The target is an avidin family protein from an unclassified Mesorhizobium.

Target sequence: MSWLGTWRNQYGSVVEITGEEGGRISGTFRTALEDSAFFGMTVPLFGACHGDVIGFTCAAEGRVGAAAVSYTGILRNGKLEMLWHTVADAALSAEKEGAPARARKLPAWRAFGTSLDSFERVS

Starting nanobody binder, numbered sequentially along the chain: QLQLVESGGGLVQAGGSLRLSCTASGSAYRMGWFRQGPGKEREFVAVIKVFTGITYYVDSVKGRFTISRDNAKNTLYLQMNSLKSEDTAVYYCAAEKKFSVIERFYWGKGTRVTVSS

A model of the two together, with the target as the first chain:
Amino acid sequence: MSWLGTWRNQYGSVVEITGEEGGRISGTFRTALEDSAFFGMTVPLFGACHGDVIGFTCAAEGRVGAAAVSYTGILRNGKLEMLWHTVADAALSAEKEGAPARARKLPAWRAFGTSLDSFERVS
Amino acid sequence: QLQLVESGGGLVQAGGSLRLSCTASGSAYRMGWFRQGPGKEREFVAVIKVFTGITYYVDSVKGRFTISRDNAKNTLYLQMNSLKSEDTAVYYCAAEKKFSVIERFYWGKGTRVTVSS
């Protein structure tokens, strides 16, 4: 089983795996989510795989500030079920009610996110 | 829109306990409690990530307050023990619907807690 090819999640975000050698993978990530740090970008990904399990990471300066996202997942019944974790350095927010939004550093309780994605092979 | 309705506030003597509740009209990613004391800015109290159950607390309430959630009822709780006069505030339920770099909090109207000596 090769990981090479195009994978799309339930939102339309795309992972393109273009390299697979010795359990190492590389490719690109493109999010469909308009409120993501990486929206409008093609971000390199790097990671590892073994059998039906895979993990990879992207990190870059995003639209509001630096961000990283990591995925770990398992292929079951043709679906790649993934858990992702992210950290963002900043978000657009108002200093107080009524103030204009601007990029503001995130405190620890808000900087981290995690959830599930399900990807299917497109090609 | 996510609607949040708090309850459980009241008058309590120092050293006493109260449990606050907040019912949400829909799904949330992260829920928490903030408070605003007399003459003060609104401040963070506690938060729970709905998916993971991971919690954070402001230092002044650690060991005294416990945040929890009943997923079936879409209800957030704050168990407040060993209450002090400094805990007197309007307590606000807050929620986020997703992780985002474009901040959007939903807020309840608040419930008042008064701790008397």

All structures and binding effects here are computed predictions, and none was measured.

Does T52D make the binder hold the target more firmly than the starting baseline does?

Prediction: Yes, more firmly. Threonine and aspartate alike only graze target Thr114. Binder Phe51 gains contact with target Thr114, and binder Ile102 with target Leu92, while binder Lys49 loses its hydrogen bond to target Phe112. These shifts do not clearly explain the gain. T52D joins the baseline.

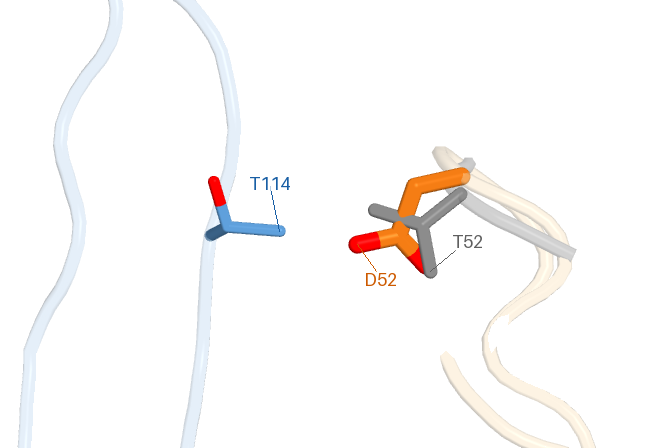
T52D beside target Thr114, with the old side chain gray, the new one orange and the target's residues blue. Here and below, any dashes link polar atoms that lie close in one sampled model; the text follows the consensus of the predictions, so the two can differ.

Say we engineer Y29D and V101I into the binder. Gain, loss, or no real change in binding?

Prediction: Loss. Binder Tyr29 hydrogen-bonds to the backbone of target Thr114, whereas Asp29 finds no lasting partner. The larger Ile101 trades target Ala91 for Arg63, and binder Ile102 loses target Asp35 and Leu92. Either substitution could be responsible.

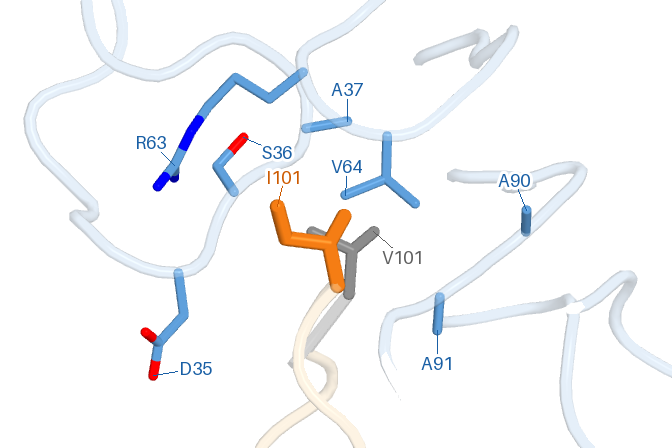
V101I among target Asp35, Ser36, Ala37, Arg63, Val64 and Ala91.

True or false: with F51L and V101I, the design no longer binds as well as the baseline.

Prediction: True, it binds less well. Binder Phe51 lies against target Leu83, Thr114, Ser115 and Leu116, but the smaller Leu51 misses both leucines. Binder Ile101 again loses target Ala91. Reduced hydrophobic contact at either site may explain the result.

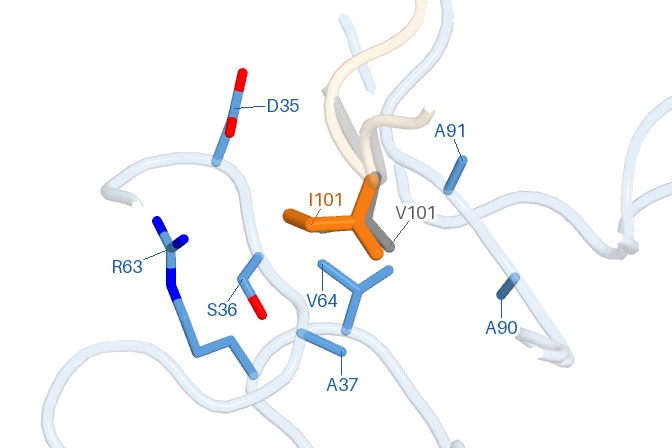
V101I near target Asp35, Ser36, Ala37, Val64 and Ala91.

Claim: the F51Y design and the baseline bind about equally. True or false?

Prediction: False; it binds worse. Tyrosine keeps phenylalanine's contacts with target Leu83, Thr114 and Leu116 but loses Ser115, and binder Ile102 loses target Leu92. The added hydroxyl may sit awkwardly on this partly hydrophobic patch.

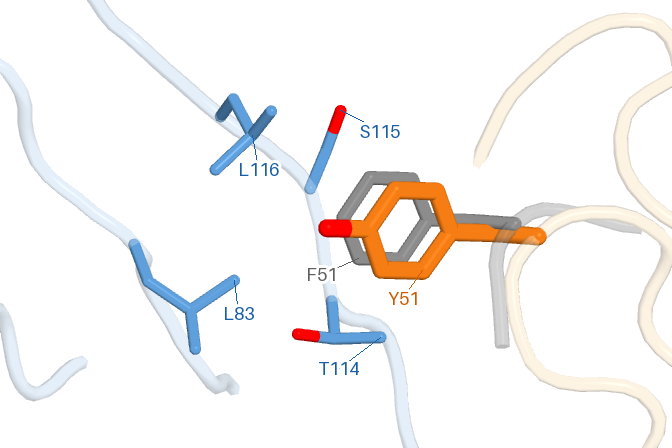
F51Y with target Leu83, Thr114, Ser115 and Leu116.

Would V101T leave the target more firmly bound than the baseline does?

Prediction: No, less firmly. Threonine keeps valine's backbone hydrogen bonds with target Asp35 and Leu92 and adds a side-chain bond to the Asp35 backbone. However, it loses target Ala91, and binder Ile102 loses target Asp35. The new bond may not repay the cost of stripping water from a hydroxyl.

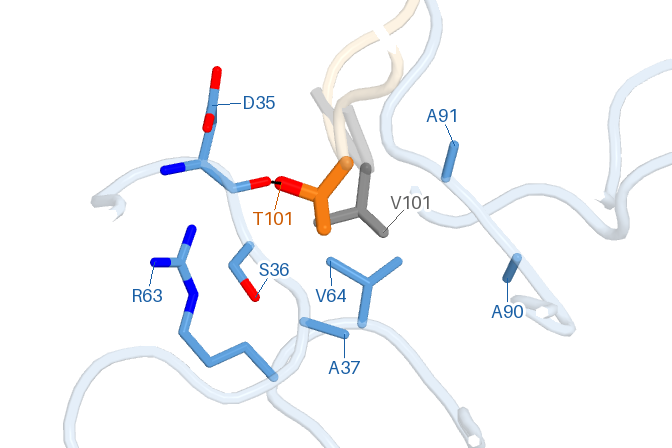
V101T beside target Asp35, Ser36, Ala37, Val64 and Ala91.

Suppose we introduce V101Y. Does binding rise, fall or hold steady?

Prediction: It falls sharply. Tyrosine reaches toward target Thr86, Ala88 and Leu106, abandoning valine's contacts with target Ser36 and Val64 and its backbone bonds with Asp35 and Leu92. Despite forming new hydrogen bonds, the ring seems too bulky for valine's niche.

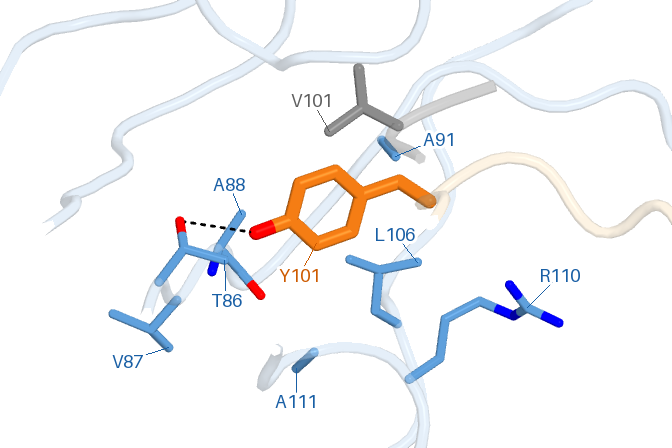
V101Y among target Thr86, Ala88, Ala91 and Leu106.

True or false: Y29R with E103V weakens binding relative to the baseline.

Prediction: True, and by a wide margin. At binder position 29, the hydrogen bond moves from target Thr114 to Ser115. Binder Val103 keeps the backbone bond with target Leu92 but loses glutamate's contact with target Arg110. Binder Phe99 also slips off target Thr86, Ala88 and Ala111. Lost packing or a poorer charge match may matter, but neither substitution is isolated.

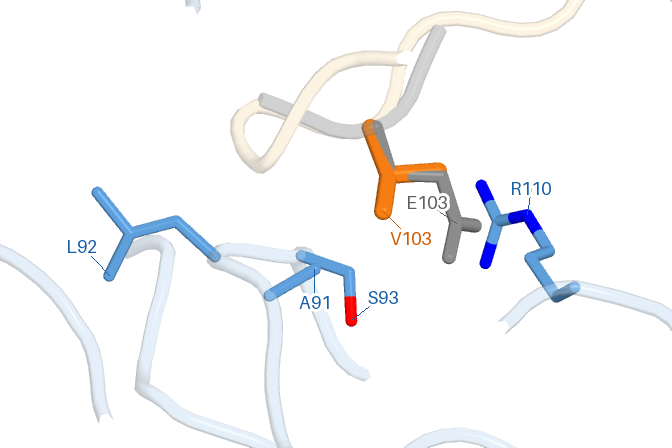
E103V with target Ala91, Leu92, Ser93 and Arg110.

Claim: a design carrying Y29F and R104K binds about as well as the baseline. True or false?

Prediction: False; it binds better. Without its hydroxyl, binder residue 29 exchanges the hydrogen bond to target Thr114 for packing against Trp84, Gly113 and Thr114. Binder residue 104 makes no lasting target contact as arginine or lysine. This design cannot separate their effects, and both enter the baseline.

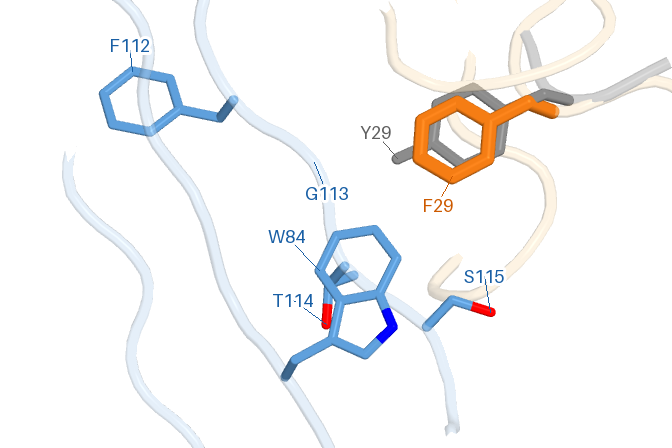
Y29F beside target Trp84, Gly113 and Thr114.

Do Y56R and F105M together give a firmer hold than the baseline?

Prediction: No, a weaker one. Binder Arg56 touches target Ala108 and Trp109 as tyrosine did, but binder Met105 only brushes target Trp109 and Arg110, where phenylalanine rested. Binder Phe29 and Asp52 also lose contacts. Aromatic rings may suit the target's tryptophan better, though either substitution could cause the loss.

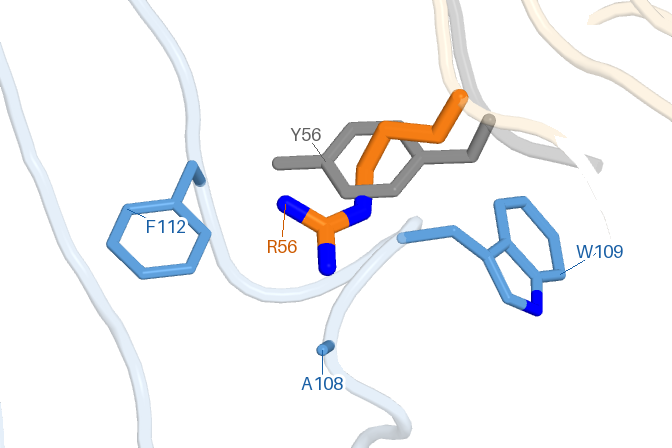
Y56R with target Ala108, Trp109 and Phe112.

Say we make F51H. Gain, loss, or no real change?

Prediction: A large loss. Histidine maintains none of phenylalanine's contacts with target Leu83, Thr114, Ser115 and Leu116. Its smaller, more polar ring is probably a poor partner for the leucines.

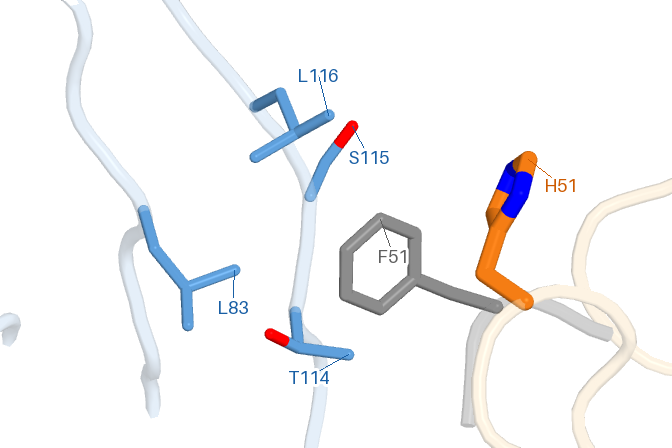
F51H near target Leu83, Thr114, Ser115 and Leu116.

True or false: after the reversal F29Y, the design binds less well than the baseline.

Prediction: False; it binds about as well. Tyrosine regains the hydrogen bond to target Thr114 and gives up phenylalanine's packing around Trp84, apparently an even trade. This suggests that R104K contributes to the earlier gain, although the contacts do not show how. The baseline keeps Phe29.

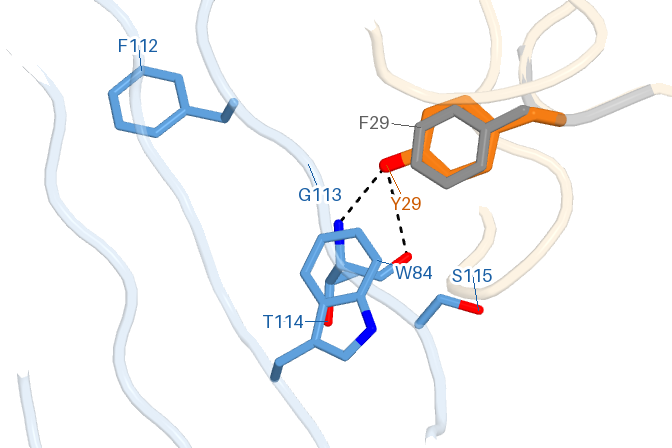
F29Y beside target Trp84, Gly113 and Thr114.

Claim: E96Y leaves binding about level with the baseline. True or false?

Prediction: False; binding is far worse. Binder Glu96 forms a salt bridge with target Arg110, which neutral tyrosine cannot replace. That is a plausible cause, but the tyrosine's position is too uncertain to interpret.

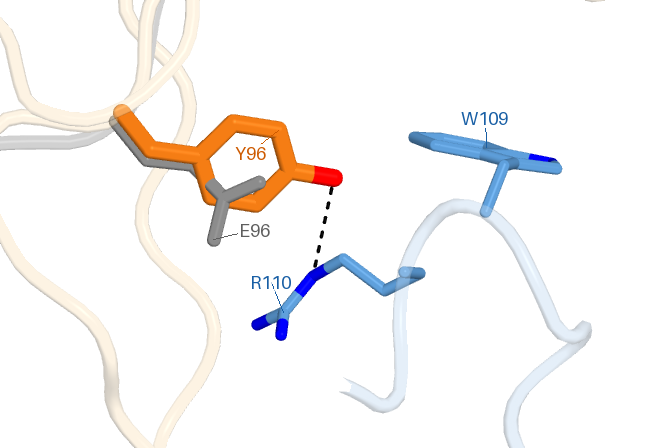
E96Y with target Trp109 and Arg110.

Is the target held more firmly with S100D than with the baseline?

Prediction: No, less firmly. Binder Ser100 touches target Asp35, and its backbone hydrogen-bonds to target Arg110. Aspartate loses that bond and brings a negative charge next to Asp35, probably causing repulsion.

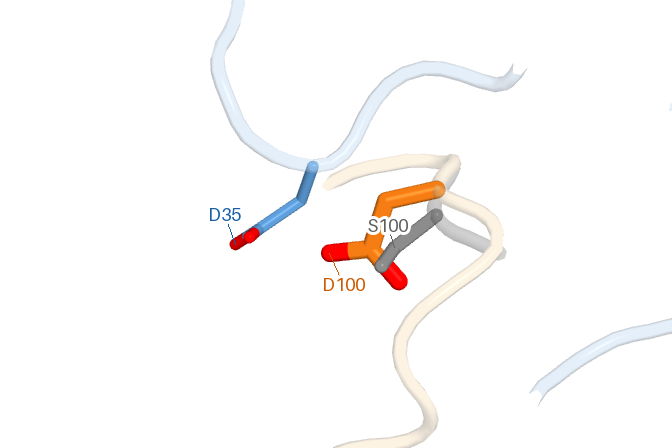
S100D next to target Asp35.

Suppose the binder carries F99L. Is binding stronger, weaker or unchanged?

Prediction: Weaker. Binder Phe99 spans target Thr86, Ala88, Ala111, Phe112 and Gly113, whereas leucine rests only against target Trp84. A broad, flat ring seems to cover this surface better than a branched chain.

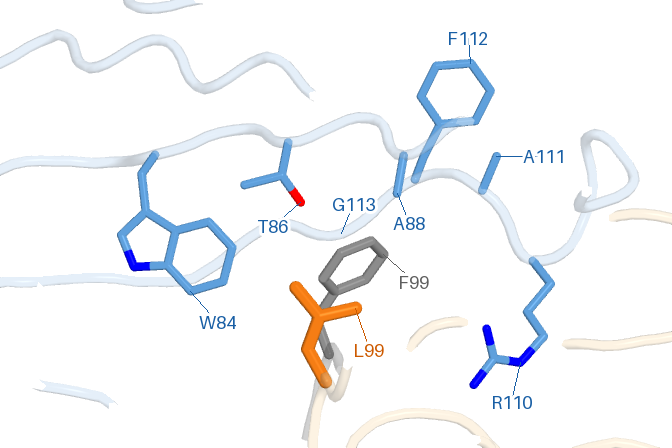
F99L among target Trp84, Thr86, Ala88, Ala111, Phe112 and Gly113.

True or false: with K49Q, binding falls short of the baseline.

Prediction: False; it improves. Binder Lys49 scarcely reaches target Phe112, while glutamine hydrogen-bonds to that residue's backbone. A neutral amide may suit this spot because it sheds water more easily than a charged amine. Although binder Glu103 loses a hydrogen bond to target Ser93, K49Q is carried forward.

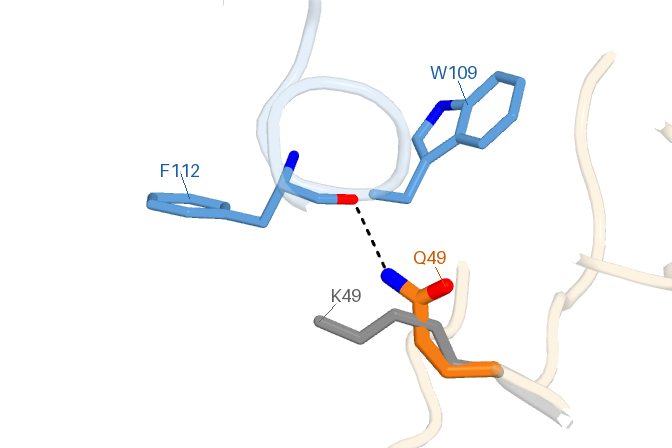
K49Q with target Trp109 and Phe112.

Claim: adding F51L alone leaves binding about equal to the baseline. True or false?

Prediction: False; binding is worse. Leucine again keeps target Thr114 and Ser115 but misses Leu83 and Leu116. Binder Phe29 also loses packing, and binder Gln49 its hydrogen bond. F51L is therefore unfavorable by itself, perhaps because the ring also steadies its neighbors.

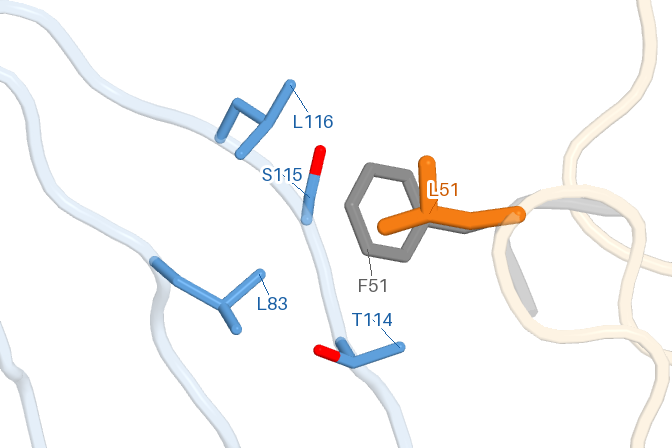
F51L beside target Leu83, Thr114, Ser115 and Leu116.

Would E96L with V101Y grip the target more firmly than the baseline?

Prediction: No, far less firmly. Binder Leu96 loses glutamate's salt bridge with target Arg110 and finds no stable replacement. Binder Tyr101 keeps the backbone bonds this time and hydrogen-bonds to target Arg63, but leaves Ser36, Ala37 and Ala91. Both substitutions plausibly contribute, in unknown proportions.

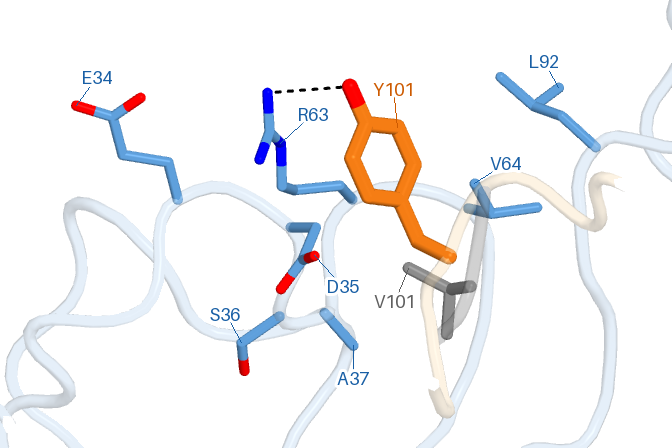
V101Y among target Asp35, Arg63, Val64 and Leu92.

The best design overall carries Y29F, K49Q, T52D and R104K and is predicted to bind far better than the starting nanobody.

Final sequence: QLQLVESGGGLVQAGGSLRLSCTASGSAFRMGWFRQGPGKEREFVAVIQVFDGITYYVDSVKGRFTISRDNAKNTLYLQMNSLKSEDTAVYYCAAEKKFSVIEKFYWGKGTRVTVSS

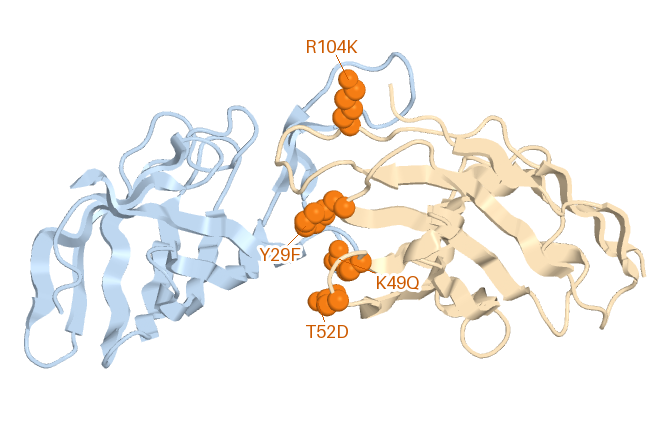
The final complex, with the target pale blue, the binder pale orange and the substituted side chains as orange spheres.

For this target, the predictions favor phenylalanine at binder position 51, against target Leu83 and Leu116, and at 99, across the surface around target Thr86 and Phe112. They favor a compact, nonpolar valine at binder position 101, its backbone bonded to target Asp35 and Leu92. Among polar contacts, they favor binder Glu96 opposite target Arg110 and binder Gln49 against the target's Phe112 backbone.

Binder position 29 accepts phenylalanine or tyrosine. Binder Asp52 and probably Lys104 help for unclear reasons, while support for keeping binder Tyr56, Glu103 and Phe105 comes only from paired substitutions. The predictions argue against smaller or more polar side chains at binder position 51, leucine at 99, added bulk or polarity at 101, removing the acid at 96, and placing one at 100 beside target Asp35.